Side-chain swaps in a minibinder against UPF0342 protein BK133_09445

The target is UPF0342 protein BK133_09445, and the sequence used here may be one domain of it. Its binding site is mostly helical, with one loop, and mixes nonpolar side chains with polar and charged ones.

Target sequence: MNIHDKAYELAKALKESEEANLLKLAKEAAQADAEAKSMLDDFRERQAFLQQKMMAGEEPSAEDMEKMNKLYETISANPLIGKLLDAERRFAVVFEDVNRIISDVLKSIVD

Starting minibinder, 93 residues: SSAFLESLSDEVKEAIEFIRYIVRSGDDSEETMEELLEKLKSLSRKERVRLGKALAIQSKGPVAANFYFKVYEKLKEGDLDGVLEALKEYISQ

A model of the two together, with the target as the first chain:
Amino acid sequence: MNIHDKAYELAKALKESEEANLLKLAKEAAQADAEAKSMLDDFRERQAFLQQKMMAGEEPSAEDMEKMNKLYETISANPLIGKLLDAERRFAVVFEDVNRIISDVLKSIVD
Amino acid sequence: SSAFLESLSDEVKEAIEFIRYIVRSGDDSEETMEELLEKLKSLSRKERVRLGKALAIQSKGPVAANFYFKVYEKLKEGDLDGVLEALKEYISQ
Repeated sequence: MNIHDKAYELAKALKESEEANLLKLAKEAAQADAEAKSMLDDFRERQAFLQQKMMAGEEPSAEDMEKMNKLYETISANPLIGKLLDAERRFAVVFEDVNRIISDVLKSIVD
Repeated sequence: SSAFLESLSDEVKEAIEFIRYIVRSGDDSEETMEELLEKLKSLSRKERVRLGKALAIQSKGPVAANFYFKVYEKLKEGDLDGVLEALKEYISQ
């Protein structure tokens, strides 16, 4: 029995899953729409800015956090972004289930 | 950077892993919520702020970022019940 062959089979199954396909399509749709893409880019830029602040030991202001909350509400109302966020959640569940199965085996061997 | 994350105490790292377990599993039972509250109470204020920063820094995608940034604010304010409520809302959709 070849563990590496089984690992490639698992990777292929994840890549070909309905959840992965829906996520790929939702990403492509949001990237193809100028408004959705711009809103996602704005959110990601704000997120990165706040994360960098925290890493540097700084405190995001109350204004920074309010702007982030409002921006999230705005992007989540976009139909293409909403579908993307839903697809990301669904795929994350599948991926985390696989990680849990593998991690449980490792724990039983090491611990 | 990785220096910040490497500097976290074992207690903070355990809290991170427990919160991630709750998010992944959807376990919002009273027993689990009481255990989380006790873990959070055992942390100093400084440790709670560092916990919130670590969760927020590592968050990916907009849904997770929105949730963990709110958790960070509540931890900083000392609103531990608010953390539990936000977590329950997040996993309930």

All structures and effects on binding are computed, and none is measured. Each variant is made from the parent sequence, the best design so far, and compared with it. Swaps are always in the binder, and residues of the other chain are marked "target".

1. Q: K60 grazes target Q47, A64 has no steady partner, and F69 rests on target L50, Q51, M65 and M68. What does K60A+A64L+F69L do?
A: The variant is far less likely to bind, by the model. No reliable pose emerges, so contacts cannot explain the result or single out a swap.

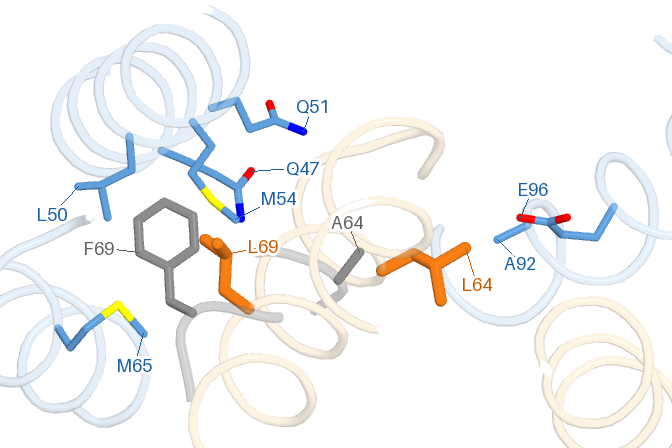
F69L and A64L are shown with target Q47, L50, M65 and E96, with old side chains gray, new ones orange and target residues blue. Throughout, dashed lines are the polar contacts of just the one model drawn; a bond that most other predictions lack is treated as absent in the text.

2. Q: V63 lies against target L85 and R89, F69 covers the patch around target L50 and M65, and A86 makes no lasting contact. How does V63Y+F69L+A86I fare?
A: It is a poorer predicted binder. Y63 keeps both partners and I86 gains none, while L69 reaches only target M65 and M68. Binder S59 also loses a hydrogen bond to target Q51, and this thinner contact may account for the decline.

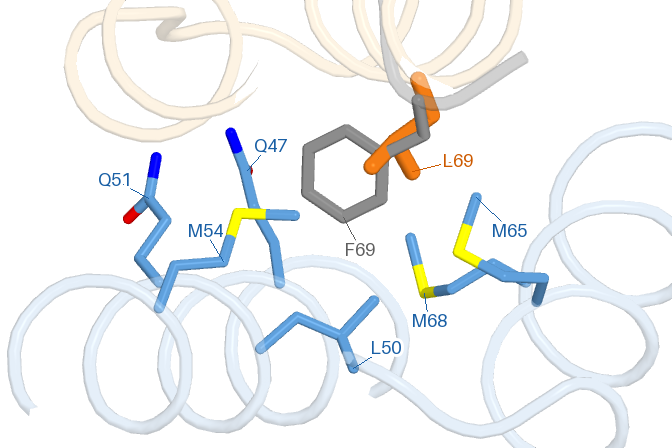
F69L is shown with target L50, Q51, M65 and M68.

3. Q: R24 touches target E96, K53 contacts target M54 and forms a salt bridge with target E59, and A56 meets target M54 while its backbone bonds to target Q51. What follows from R24F+K53M+A56V?
A: These swaps are predicted to strengthen binding, and the variant becomes the parent sequence. F24 rests against target N99 and bonds to it through the backbone, M53 lies along target M54, G57, E58 and E59, and V56 keeps alanine's contacts. Binder F4 also gains target M55 and G57. Flexible methionine may fit the target loop well enough to offset the lost salt bridge, but no swap is tested alone.

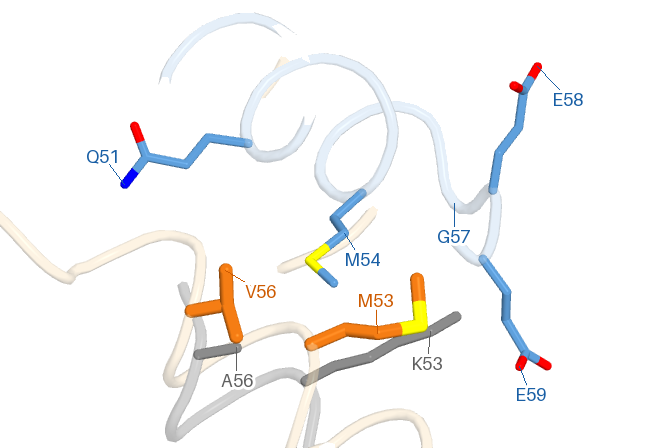
K53M and A56V are shown with target Q51, M54, G57, E58 and E59.

4. Q: The S25 backbone bonds to target R100, A65 sits against target F43 and Q47, and I91 brushes target E96. What is the effect of S25P+A65D+I91E?
A: The calculation strongly disfavors it. The pose shifts, with P25 touching target R100 without the hydrogen bond, D65 moving to target Y72, and E91 finding no steady partner. One plausible cause is the cost of burying a charge beside target F43.

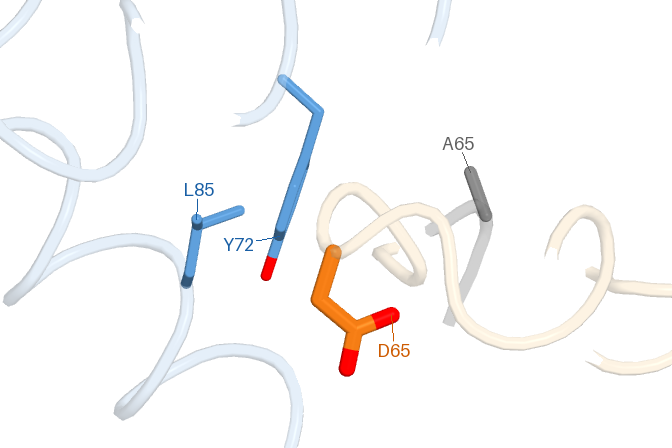
A65D is shown with target Y72 and L85, with the old binder laid onto the new pose.

5. Q: F24 contacts target N99, and V63 contacts target L85 and R89. What happens with F24Y+V63I?
A: Predicted binding is about the same, so the parent sequence stays. Y24 touches target F95 and N99 but loses the backbone hydrogen bond, and I63 keeps valine's partners. Both swaps are conservative, which probably explains the tolerance despite a few contacts lost elsewhere.

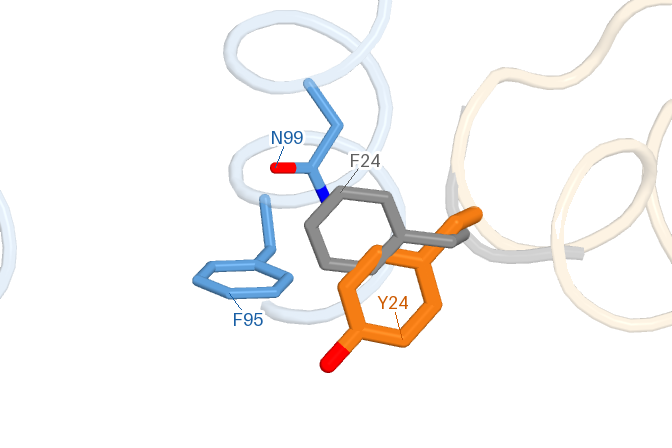
F24Y is shown with target F95 and N99.

6. Q: S59 hydrogen-bonds to target Q47 and Q51 through both backbone and side chain, and N66 leans on target Y72. How does S59H+N66H compare?
A: The pair is predicted to destabilize the complex greatly. H59 retains only the backbone bonds, H66 still meets target Y72, and binder A65 loses target Q47. A histidine ring may be too bulky to replace serine's hydroxyl beside the glutamines, although N66H could contribute.

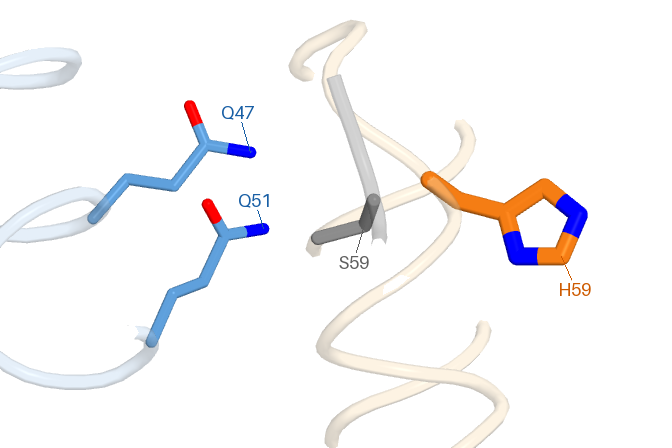
S59H is shown with target Q47 and Q51.

7. Q: V56 contacts target Q51 and M54, and F69 sits on target L50, M65 and M68. What does V56A+F69L bring?
A: It is a better predicted binder and becomes the parent sequence, which now carries R24F+K53M+F69L. Both positions keep their partners, and binder L5 gains target M55. Leucine may settle more easily among the methionines, though the contacts do not show why. Its presence in variants 1 and 2 suggests that accompanying swaps or a different background can mask its effect.

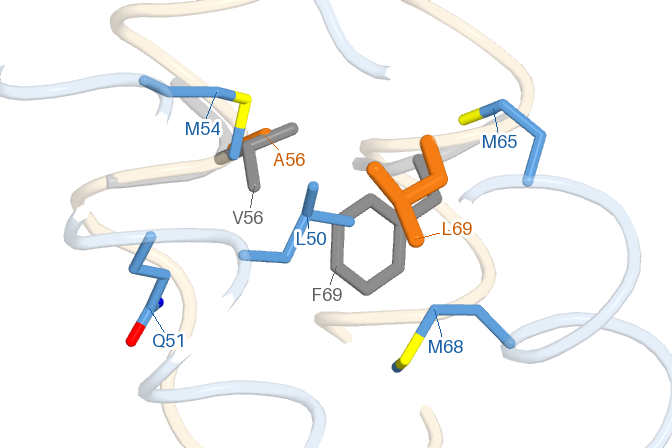
F69L and V56A are shown with target L50, Q51, M54, M65 and M68.

8. Q: A56 meets target Q51 and M54, the S59 hydroxyl bonds to target Q47, and V63 touches target L85. Where does A56V+S59A+V63Y lead?
A: By the model, this variant is less likely to bind. V56 keeps the same contacts, A59 makes only backbone bonds, and Y63 trades target L85 for R89. Either the missing hydroxyl or the lost nonpolar contact could be responsible.

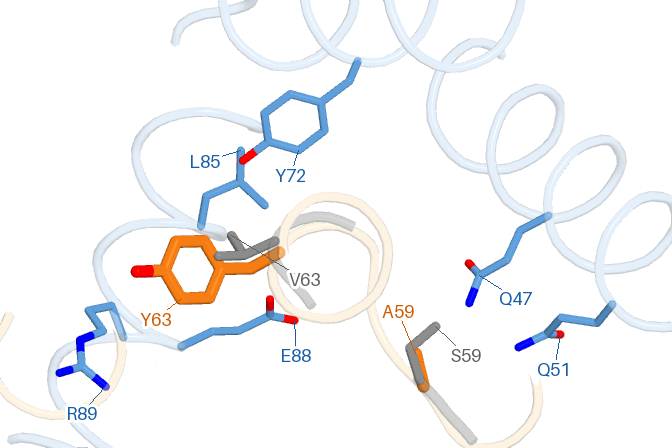
S59A and V63Y are shown with target Q47, Q51, L85 and R89.

9. Q: L5 rests on target M55, and K60 only skims target Q47. What comes of L5F+K60A?
A: The calculation finds little difference, and neither swap is kept. F5 still meets target M55, and the A60 backbone bonds to target Q47. The lysine side chain appears dispensable, making K60A a less likely cause of the result in variant 1.

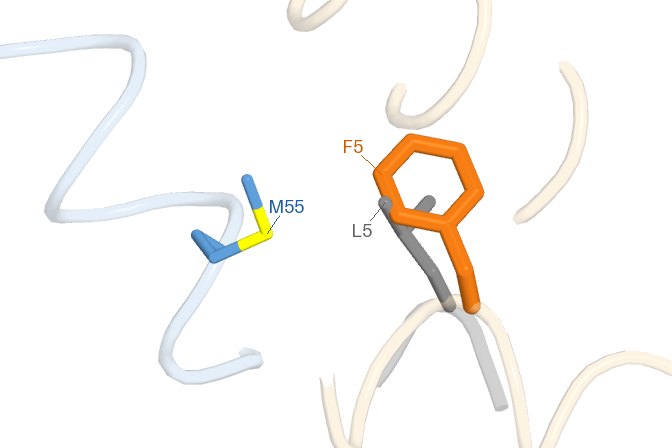
L5F is shown with target M55.

10. Q: I57 contacts target Q51, M54 and M55, V63 touches target L85, and A65 faces target F43 and Q47. How does I57V+V63L+A65I perform?
A: It is about as likely to bind as the parent sequence, by the model, and is set aside. V57 keeps its partners, L63 adds target E88 and R89, and I65 adds target M68, while binder S59 loses a hydrogen bond to target Q47. These positions seem to accept other aliphatic side chains, but extra contacts need not improve the prediction.

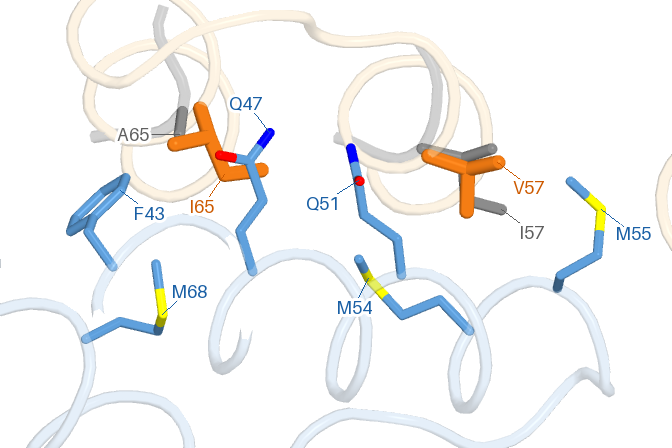
I57V and A65I are shown with target F43, Q47, Q51, M54, M55 and M68.

11. Q: V63 sits against target L85, while A64 has no regular partner. What does V63Y+A64L do?
A: The swaps are predicted to weaken binding. Y63 leaves target L85 for R89, L64 gains no partner, and binder Y72 loses its hydrogen bond to target E59. V63Y also appears in variants 2 and 8, suggesting that the ring fits poorly, though it is never isolated.

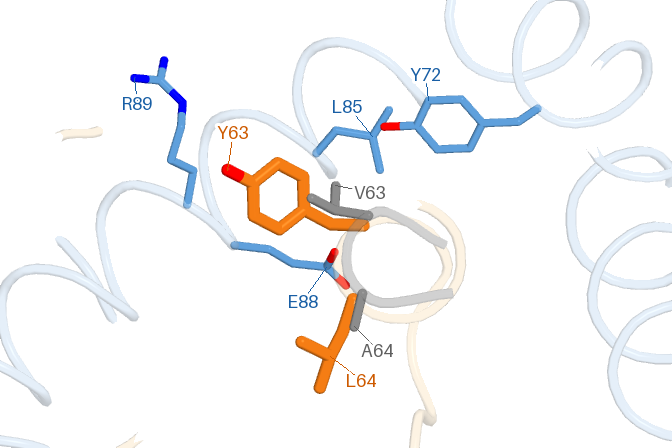
V63Y and A64L are shown with target Y72, L85, E88 and R89.

12. Q: L5 touches target M55, and A56 contacts target Q51 and M54. What is the result of L5F+A56V?
A: Predicted binding is essentially unchanged, and the parent sequence stands. Both new residues keep the old contacts. Alanine and valine look interchangeable at binder position 56, which points indirectly to F69L for the gain in variant 7.

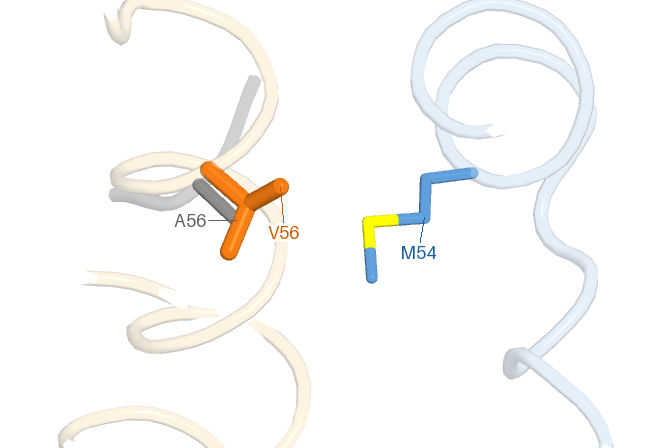
A56V is shown with target M54.

13. Q: D27 forms salt bridges with target R100 and K107, while binder Y72 hydrogen-bonds to target E59 and lies against target P60 and M65. How does D27Y+Y72Q fare?
A: It is a much poorer predicted binder, and the pose shifts. Y27 touches target R100 and S103 and bonds to target D104, but cannot form salt bridges. Q72 retains only target M65. Losing the charge pairing, the tyrosine's reach to the target loop, or both is the likely cause.

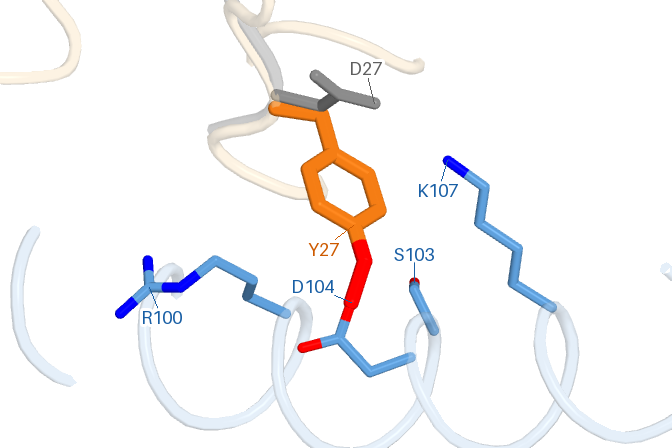
D27Y is shown with target R100, S103, D104 and K107.

14. Q: F4 lies on target G57, V63 on target L85, and A65 on target F43 and Q47. What happens with F4H+V63W+A65S?
A: The set is predicted to weaken binding sharply. In a shifted pose, H4 contacts target M54, G57 and E59, W63 moves to target E88, R89 and A92, and S65 keeps only target F43. Binder D27 loses its salt bridge with target R100. A large ring at position 63 may displace the binder, though the other swaps could share the blame.

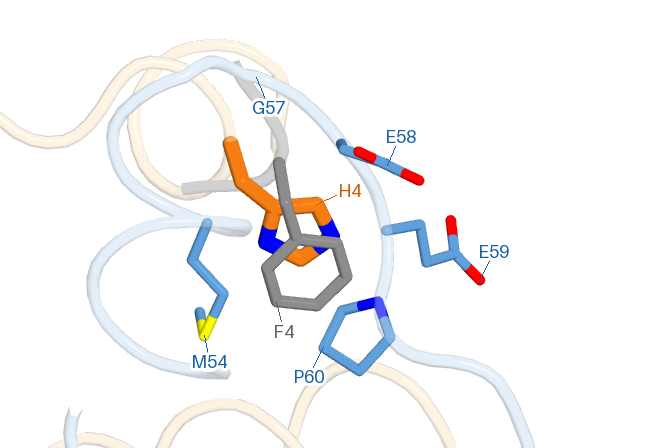
F4H is shown with target M54, G57, E58, E59 and P60, with the old binder laid onto the new pose.

15. Q: F24 contacts target N99, and N66 touches target Y72. What does F24Y+N66M change?
A: The calculation neither favors nor disfavors it, so it is not carried forward. Y24 keeps only the backbone bond to target N99, while M66 spreads across target F43, M68, N69 and Y72. The contacts do not explain why this wider footprint brings no predicted gain.

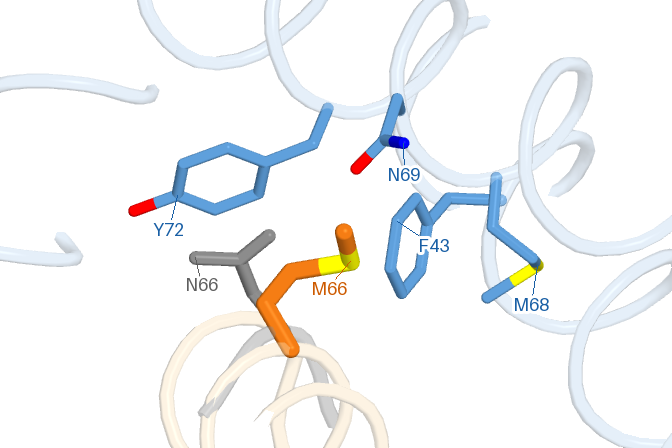
N66M is shown with target F43, M68, N69 and Y72.

16. Q: V49 rests against target E59, and K60 lightly brushes target Q47. What is the effect of V49A+K60L?
A: This pair is predicted to destabilize the complex severely. A49 hardly reaches target E59, and L60 has no steady partner. Binder L5, F24 and D27 also lose contacts with target M55, N99 and R100, respectively. Such scattered losses suggest a change in the binder's own packing, but the cause is uncertain.

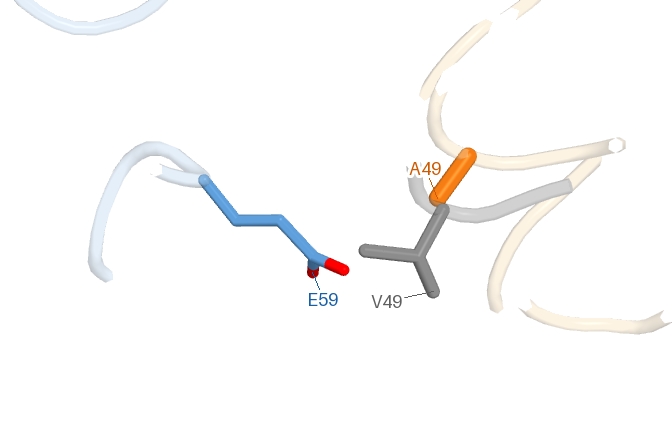
V49A is shown with target E59.

The best design overall is variant 7, which differs from the start by R24F+K53M+F69L. It is a far better predicted binder than the starting design, and its interface is modelled with confidence.

Final sequence: SSAFLESLSDEVKEAIEFIRYIVFSGDDSEETMEELLEKLKSLSRKERVRLGMALAIQSKGPVAANFYLKVYEKLKEGDLDGVLEALKEYISQ

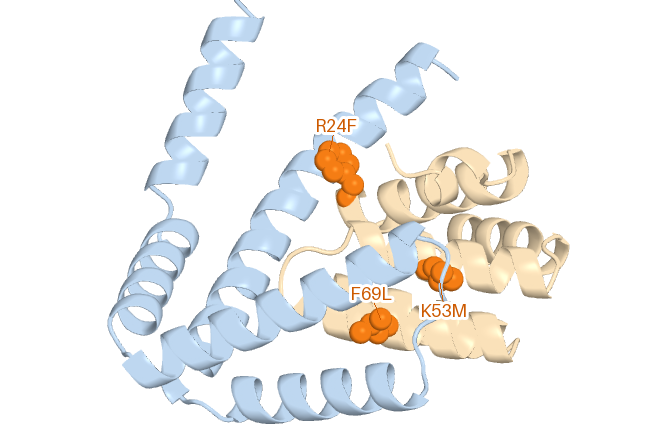
The final complex is shown with the target pale blue, the binder pale orange, and the side chains that differ from the start as orange spheres.

The predictions favor a binder that covers the target's nonpolar patches with moderately sized nonpolar side chains. Binder M53, A56 and I57 gather around target M54, L69 meets target L50, M65 and M68, and P62, V63 and A65 cover the region of target F43 and L85. Leucine or phenylalanine serves at binder position 5, phenylalanine or tyrosine at 24, alanine or valine at 56, and valine, isoleucine or leucine at 63.

The favored polar contacts are a small hydroxyl at binder position 59 beside target Q47 and Q51, an acid at 27 for target R100 and K107, and binder Y72 and K76 for target E59. The calculation disfavors variants with aromatic rings at binder position 63, aspartate or serine at 65, leucine at 64, or V49A+K60L, as well as those replacing binder S59, D27 or Y72. Because all these swaps come in combinations, each preference remains an inference.